# Side-chain requirements of a minibinder against a Bhargavaea GrpB domain

The surface covered by the binder combined a helical face rich in charged side chains, a histidine- and glycine-bearing loop, and the N-terminus of the target. That target was the GrpB domain from Bhargavaea, a predicted nucleotidyltransferase of the UPF0157 family. All structures were computed, and every verdict on binding was a prediction drawn from a modeled interface rather than a measurement.

Target sequence: MRNLEMVAYRREWATEFKETARKLKKILGENLTDIHHIGSTSIPGMAAKPVIDILVEVRDIGELETFNHQMELEGFVARGEHGVPGRRYFVRAEGNVHTHHVHMFANGSDQVKRHLAFRDYLRKHPVEAERYRSLKMRIAEEGVKDVKLYQERKAPLIRELQESAEKWMEARNAKTP

Starting binder: QDEYEEAFFRLLGFERILKSPSASSSRKESIFAKMNELIKERPFLGQLADSIRAENPGVSNAELLDELFDDLNDIMIPR

In silico complex, binder last:
């Protein structure tokens, strides 16, 4: 397990996402139905590990292996499902340091809904986002370098926020029959 | 439903025993057996373990555990 690296929010993360999204749209063409910046780097002001998480919705997940070569030419190494059924996962790295994680799913999958609910909730609820940011910074200031301890320490809050996000999103969807 | 998180914390419990200064060789073997039982019980862990072994032939149980933590960390919750 690698050591924890946590940095303050960088505005350049949004630009890095947009640049990468342009490349992915070019590679996937009509198979790409939507593309999203997710994870903590997608939430303004949020402290994060400096890895850009990208969520791609595709029309036909079964065809994604045909794009692996084109993805590799742009530095994205295919990892298949990598433990998440229905996902195609790609990593881009500079040397041994991961810079981008790309998660591809069929359009409208439950994984997409969960990721977007969490992101959108924290974008729309600054007090909750600050609770999360403050916890991350407190763990880092205490000198915790073990990513496993970091995950253990943040898990109760993440569980609470994910549940709140899903309830919030469900309530929004119920208002648009 | 939070099966990824449950697996993560069960594996973390195993690691704490493995790193204990008082853990005997036979205790460590028992913990690795429990780790491998959990991997068989949970299809998503089986898939991760198969992928790790394919990329790292001859990976030790301790190394497998470390790689499983990295993978589960990437799965569990949007960062």
């Amino acid at each position: 397990m690698r050591n924890l690296e946590m940095v303050a929010y960088r505005r350049e993360w949004a630009t890095e996402f947009k640049e990468t999204a342009r490349k992915l749209k070019k590679i996937l063409g009509e198979n790409l139905t939507d593309i999203h910046h997710i994870g903590s780097t997608s939430i303004p002001g949020m402290a994060a590990k400096p890895v850009i998480d990208i969520l791609v919705e595709v029309r036909d997940i079964g065809e994604l292996e045909t794009f692996n070569h084109q993805m590799e030419l742009e530095g994205f190494v295919a990892r298949g499902e990598h433990g998440v059924p229905g996902r195609r996962y790609f990593v881009r790295a500079e040397g041994n340091v991961h810079t981008h994680h790309v998660h591809m799913f069929a359009n409208g999958s439950d994984q997409v809904k969960r990721h977007l609910a969490f992101r959108d909730y924290l974008r729309k609820h600054p007090v909750e986002a600050e609770r999360y940011r403050s916890l991350k910074m407190r763990i880092a200031e205490e000198g915790v370098k073990d990513v496993k301890l970091y995950q253990e320490r943040k898990a109760p809050l993440i569980r609470e926020l994910q549940e709140s996000a899903e309830k919030w999103m469900e309530a929004r969807n119920a208002k648009t029959p | 439903q939070d099966e990824y998180e449950e697996a993560f914390f069960r594996l973390l419990g195993f690691e704490r025993i493995l790193k204990s200064p008082s853990a005997s060789s036979s205790r460590k073997e028992s913990i690795f057996a429990k780790m491998n039982e959990l991997i068989k019980e949970r299809p998503f862990l089986g898939q991760l373990a198969d992928s790790i072994r394919a990329e790292n032939p001859g990976v030790s149980n301790a190394e497998l555990l470390d790689e499983l933590f990295d993978d589960l960390n990437d799965i569990m919750i949007p960062r």

In the 79-residue minibinder, helix 1 lay along target residues K148 to R159, helix 3 met the target's H82 loop, and helix 4 reached from target M1 to H115. Each mutant was made from the working design, the best so far, and compared with it. Substitutions always refer to the binder and were carried forward only where stated.

## 1. I77D+P78A

At the end of helix 4, I77 had no stable partner and P78 rested against target H115. The mutant ranked far higher and became the working design. D77 formed salt bridges with target K49 and K154 and a hydrogen bond with Q151, while the A78 backbone bonded to target H115. Charge pairing probably helped, although neither substitution was tested alone.

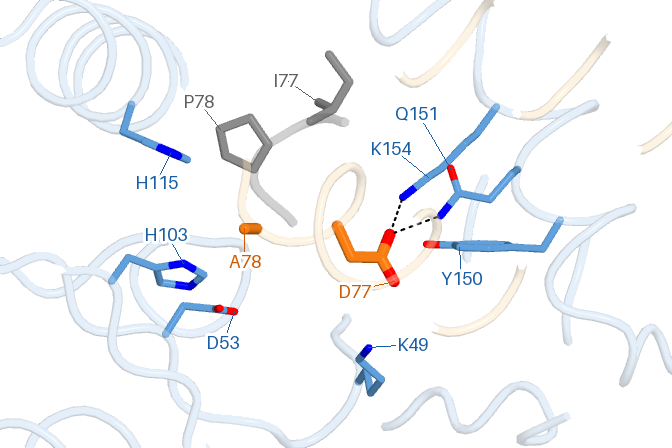
I77D+P78A, with old side chains gray, new ones orange, and target residues including K49, H115 and K154 blue. The close-ups each come from a single predicted structure, whose polar contacts are dashed; only those that persist from model to model count as bonds in the text.

## 2. E15D+F44H+N73S

E15 (helix 1) paired with target K148, F44 (helix 3) touched target G83, and N73 (helix 4) met target V147 and Q151. Predicted affinity rose, and all three substitutions were kept. D15 retained the salt bridge, H44 moved to target P85, and S73 preserved a hydrogen bond to target Q151. Smaller side chains may have fitted better, but their contributions could not be separated.

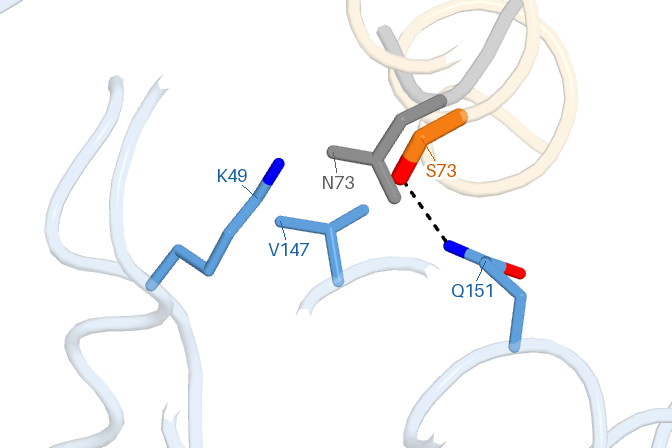
N73S beside target K49, V147 and Q151.

## 3. I75W

I75, in helix 4, touched only target V84. By the model, the mutant was more likely to bind, and it became the working design. W75 additionally reached target R87, H103, F105, Q111 and H115, suggesting that the broad indole filled a recess that isoleucine left open.

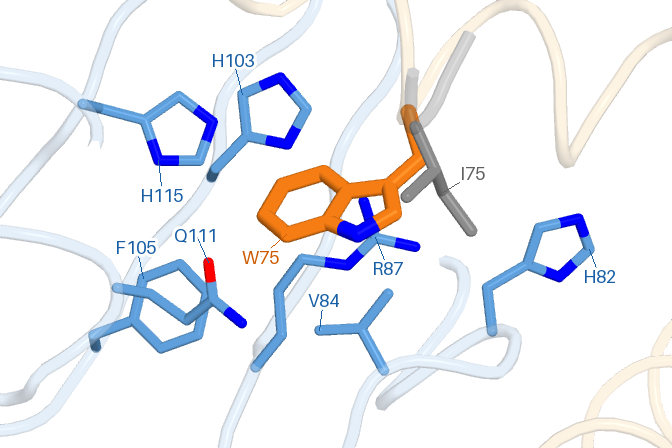
I75W among target V84, R87, H103, F105 and H115.

## 4. D66M+D74M

In helix 4, D66 touched target M1, while D74 bridged target R2 and K49 and lay against H101. The mutant ranked far lower. It could not be placed reliably, but removing the acid between two positive side chains was a plausible cause.

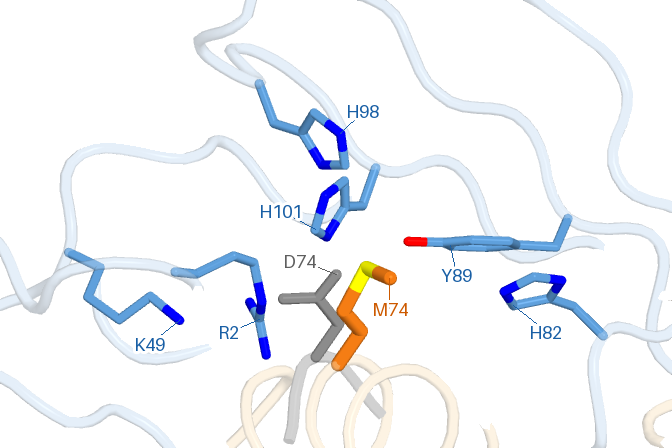
D74M near target R2, K49 and H101.

## 5. L12Y+D71S

L12 (helix 1) lay against target K148 and E152, and D71 (helix 4) bonded to target R79 and H82. Predicted affinity fell sharply. Y12 kept the same neighbors, whereas S71 lost both the salt bridge and the hydrogen bond. Those losses may have mattered, as may tyrosine's bulk.

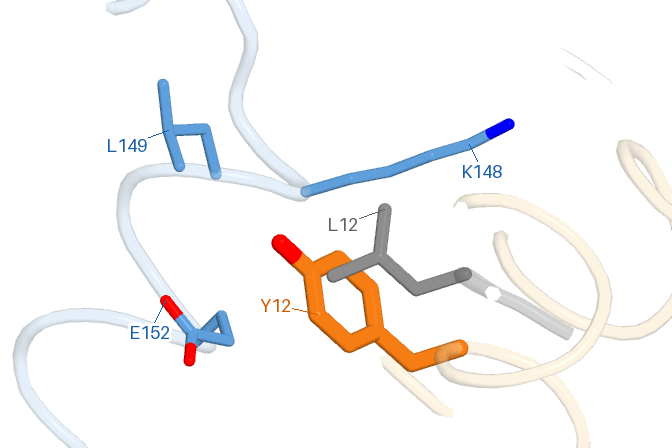
L12Y beside target K148, L149 and E152.

## 6. Q47H+D70S

Q47 (helix 3) hydrogen-bonded to the target backbone at H82 and G83, while D70 (helix 4) touched target M1 and paired with R2. This mutant ranked lower. H47 kept the G83 bond and met target E81, and S70 offered target R2 only a hydrogen bond, probably a poor replacement for a salt bridge.

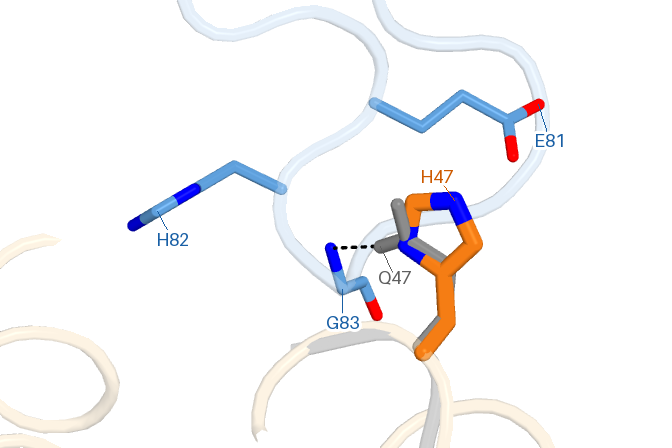
Q47H beside target E81, H82 and G83.

## 7. E5N+L12R+E55R

E5 (helix 1) and E55 (helix 3) paired with target R159 and R79, respectively, and L12 touched target K148 and E152. The model judged binding far less likely and gave no dependable arrangement. Removing acids while adding arginines presumably suited this basic surface poorly.

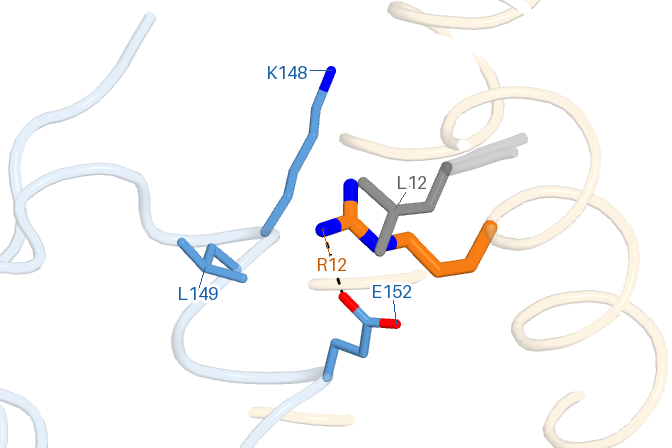
L12R near target K148, L149 and E152.

## 8. Y4H+I52Y

Y4 (helix 1) rested on target V84, and I52 (helix 3) grazed target H82. Predicted affinity fell. H4 kept its contact and bonded to the target G83 backbone, but Y52 found no lasting partner. Binder S51 and E55 lost their bonds to the target, suggesting that helix 3 was disturbed.

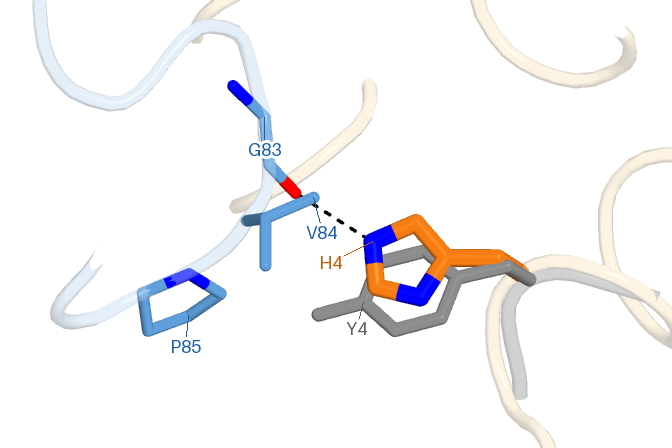
Y4H beside target G83, V84 and P85.

## 9. H44I+M76H+R79H

H44 touched target P85, M76 (helix 4) touched target Q151, and the binder's terminal R79 lay against target F118, near the like-charged R114. The mutant ranked far lower. I44 moved to target G83, H76 kept its partner, and H79 added target S40, I158 and Q162. Hydrogen bonds lost from binder Q47 and S51 to target H82 may have outweighed these gains.

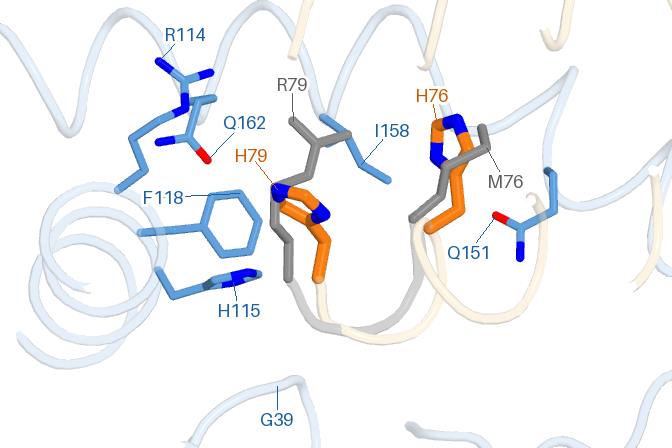
M76H+R79H with target F118, Q151, I158 and Q162.

## 10. M35L+S73D

M35 (helix 2) made no consistent contact, whereas S73 hydrogen-bonded to target Q151. Predicted affinity fell steeply. L35 remained uninvolved and D73 kept the bond, but binder E5, F8 and F9 each lost a contact. Another charge on the already acidic helix 4 may have unsettled the fit.

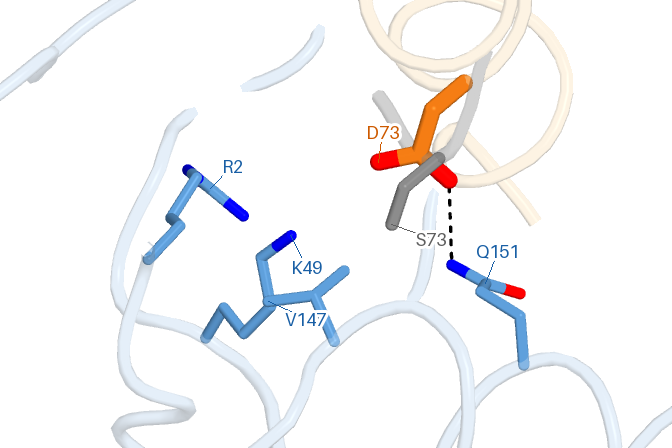
S73D near target R2, K49, V147 and Q151.

## 11. F8E+D77T

F8 (helix 1) lay across target K148 and Q151, and D77 bridged target K49 and K154. Binding became far less likely, by the model, and no trustworthy complex emerged. Losing the aromatic ring, the salt bridges or both could have been responsible.

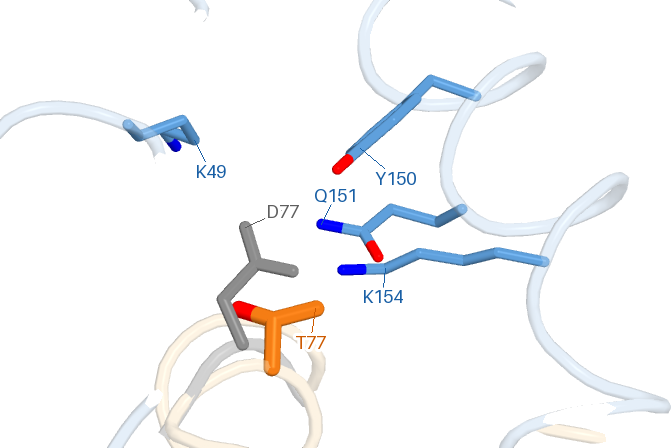
D77T near target K49, Q151 and K154.

## 12. H44F+A78P

These substitutions restored starting residues where H44 touched target P85 and A78 shared a backbone hydrogen bond with target G39. The mutant ranked far lower. F44 returned to target G83, while P78 kept the bond and met target D53 and H115. The cost may have been indirect, since binder Q47, S51 and D74 lost polar contacts.

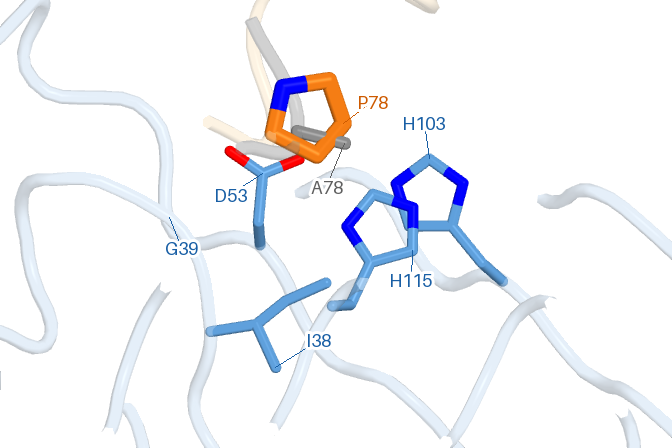
A78P beside target G39, D53 and H115.

## 13. D71N

D71 formed a salt bridge with target R79 and a hydrogen bond with target H82. Predicted affinity fell greatly. The similarly sized but neutral N71 kept the hydrogen bond and lost the bridge, and helix 1 contacts also changed. This single substitution pointed to a need for negative charge here, consistent with mutant 5.

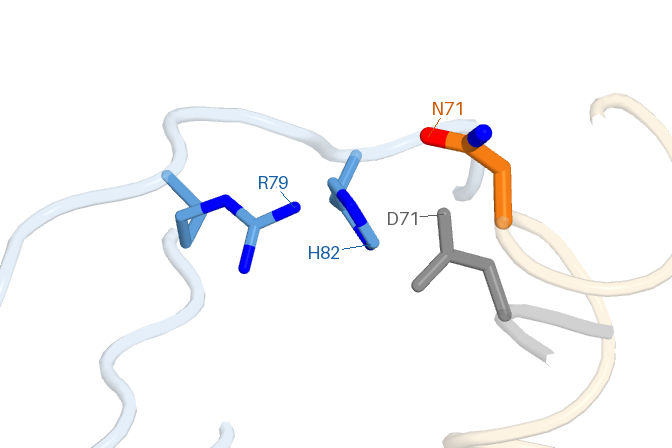
D71N beside target R79 and H82.

## 14. Y4S+E55Y+M76Q

Y4, E55 and M76 contacted target V84, R79 and Q151, respectively. By the model, this mutant was much less likely to bind. S4 still touched its partner, but Y55 and Q76 had none, so the loss of a salt bridge and of methionine's packing probably contributed.

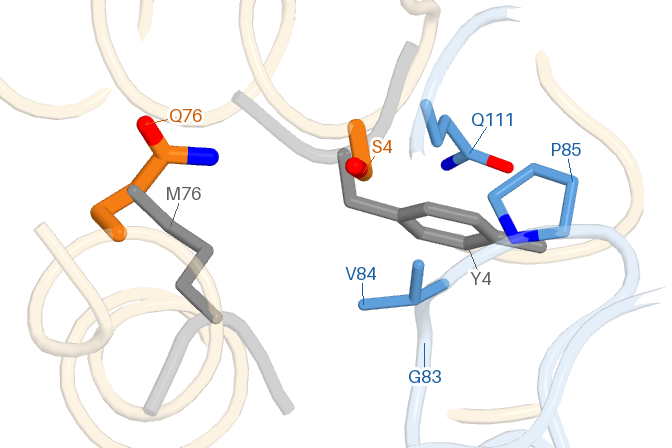
Y4S+M76Q with target G83, V84, P85 and Q111, the old binder overlaid on the new pose.

## 15. R79Y

The binder's R79 touched target F118 and sat close to the positive target R114. The mutant ranked far lower. Y79 spread over target H115, F118, I158 and Q162, while binder E5 switched from target R159 to R114 and binder F8 left target K148. Relieving an apparent repulsion may thus have cost helix 1 its seating.

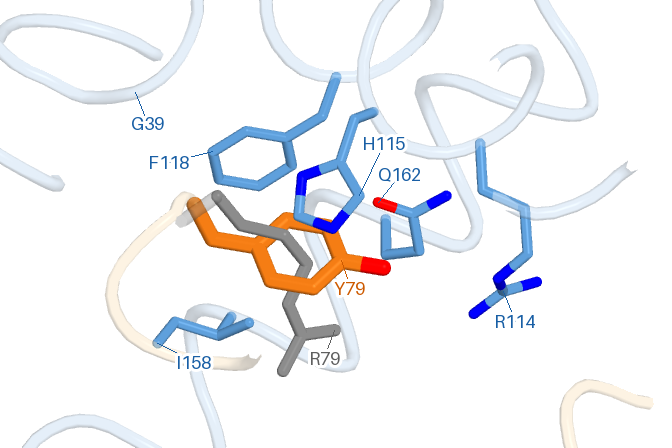
R79Y among target R114, H115, F118, I158 and Q162.

## 16. F8E+D70Y+W75Q

F8 touched target K148 and Q151, D70 paired with target R2, and W75 occupied the recess by target F105. Predicted affinity fell markedly, leaving the binder's position uncertain. Removing both aromatic contacts together with a salt bridge was the likely reason.

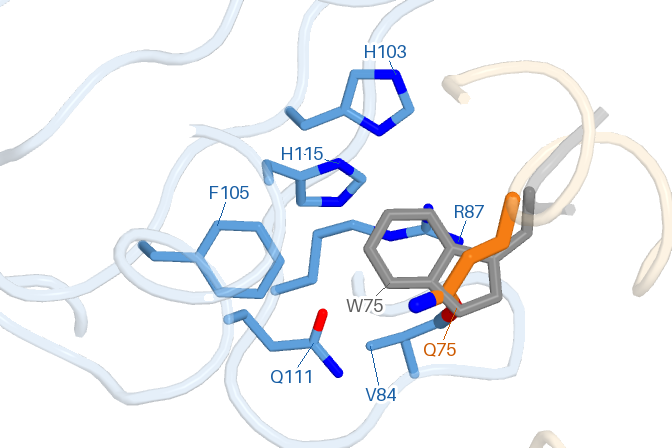
W75Q among target V84, R87, H103, F105 and H115.

## 17. K40R+E55D+W75I

K40 (helix 2) had no regular partner, E55 paired with target R79, and W75 reached from target V84 to H115. The mutant ranked lower. R40 stayed uninvolved and D55 kept the bridge, but I75 touched only target V84. Mirroring mutant 3, this implicated the missing indole.

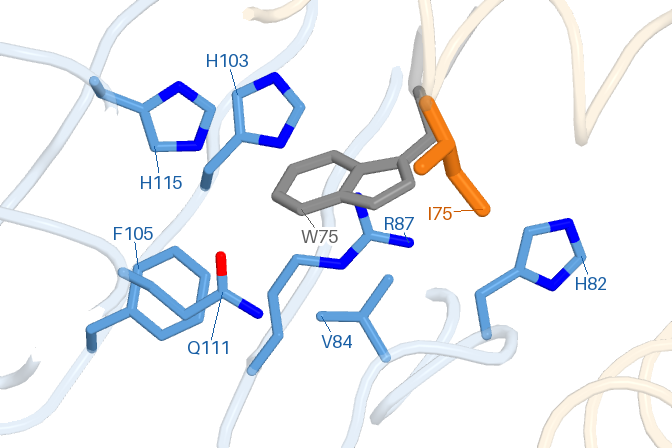
W75I among target V84, R87, H103, F105 and H115.

## 18. D15N+E55R

D15 and E55 formed salt bridges with target K148 and R79, respectively. The model found the mutant far less likely to bind. The binder shifted, with N15 merely brushing target E152 and R55 lacking a stable partner. The lost bridges had probably helped hold helices 1 and 3 in register.

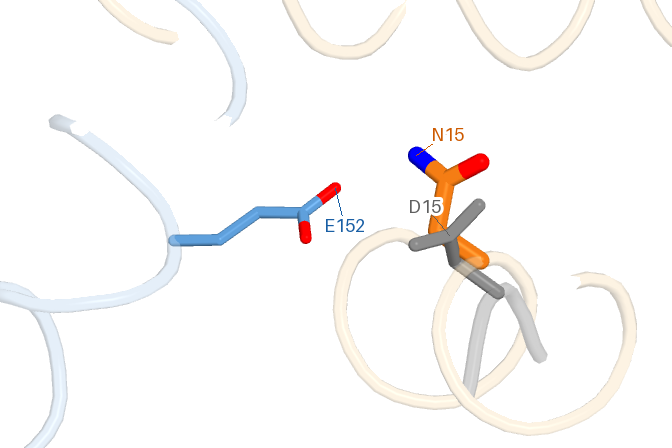
D15N near target E152, the old binder overlaid on the new pose.

## The preferred design and its interface

Mutant 3 was the best overall. Carrying E15D+F44H+N73S+I75W+I77D+P78A, it ranked far above the start and had a confidently predicted interface.

Final binder: QDEYEEAFFRLLGFDRILKSPSASSSRKESIFAKMNELIKERPHLGQLADSIRAENPGVSNAELLDELFDDLSDWMDAR

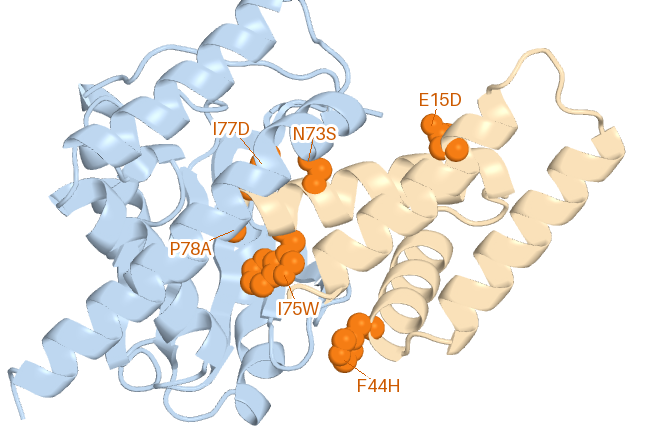
The final complex, with the target pale blue, the binder pale orange and side chains differing from the start as orange spheres.

The predictions favored acids facing the target's lysines and arginines. The clearest case was binder D71 opposite target R79. Combined substitutions gave less direct support for acids at binder positions 70, 74 and 77, facing target R2, K49 and K154, and at 5, 15 and 55, facing target R159, K148 and R79.

They also favored tryptophan at binder position 75, the only gain isolated by a single substitution. Nonpolar binder F8 and L12 against target K148, together with binder H44 and the small S73 and A78, belonged to the preferred interface, though none was tested alone.

The predictions argued against neutralizing or reversing the paired acids, shrinking W75, or replacing the binder's terminal arginine with tyrosine. Extra contacts at that terminus brought no predicted benefit when the hold on the target's helical face or H82 loop was disturbed.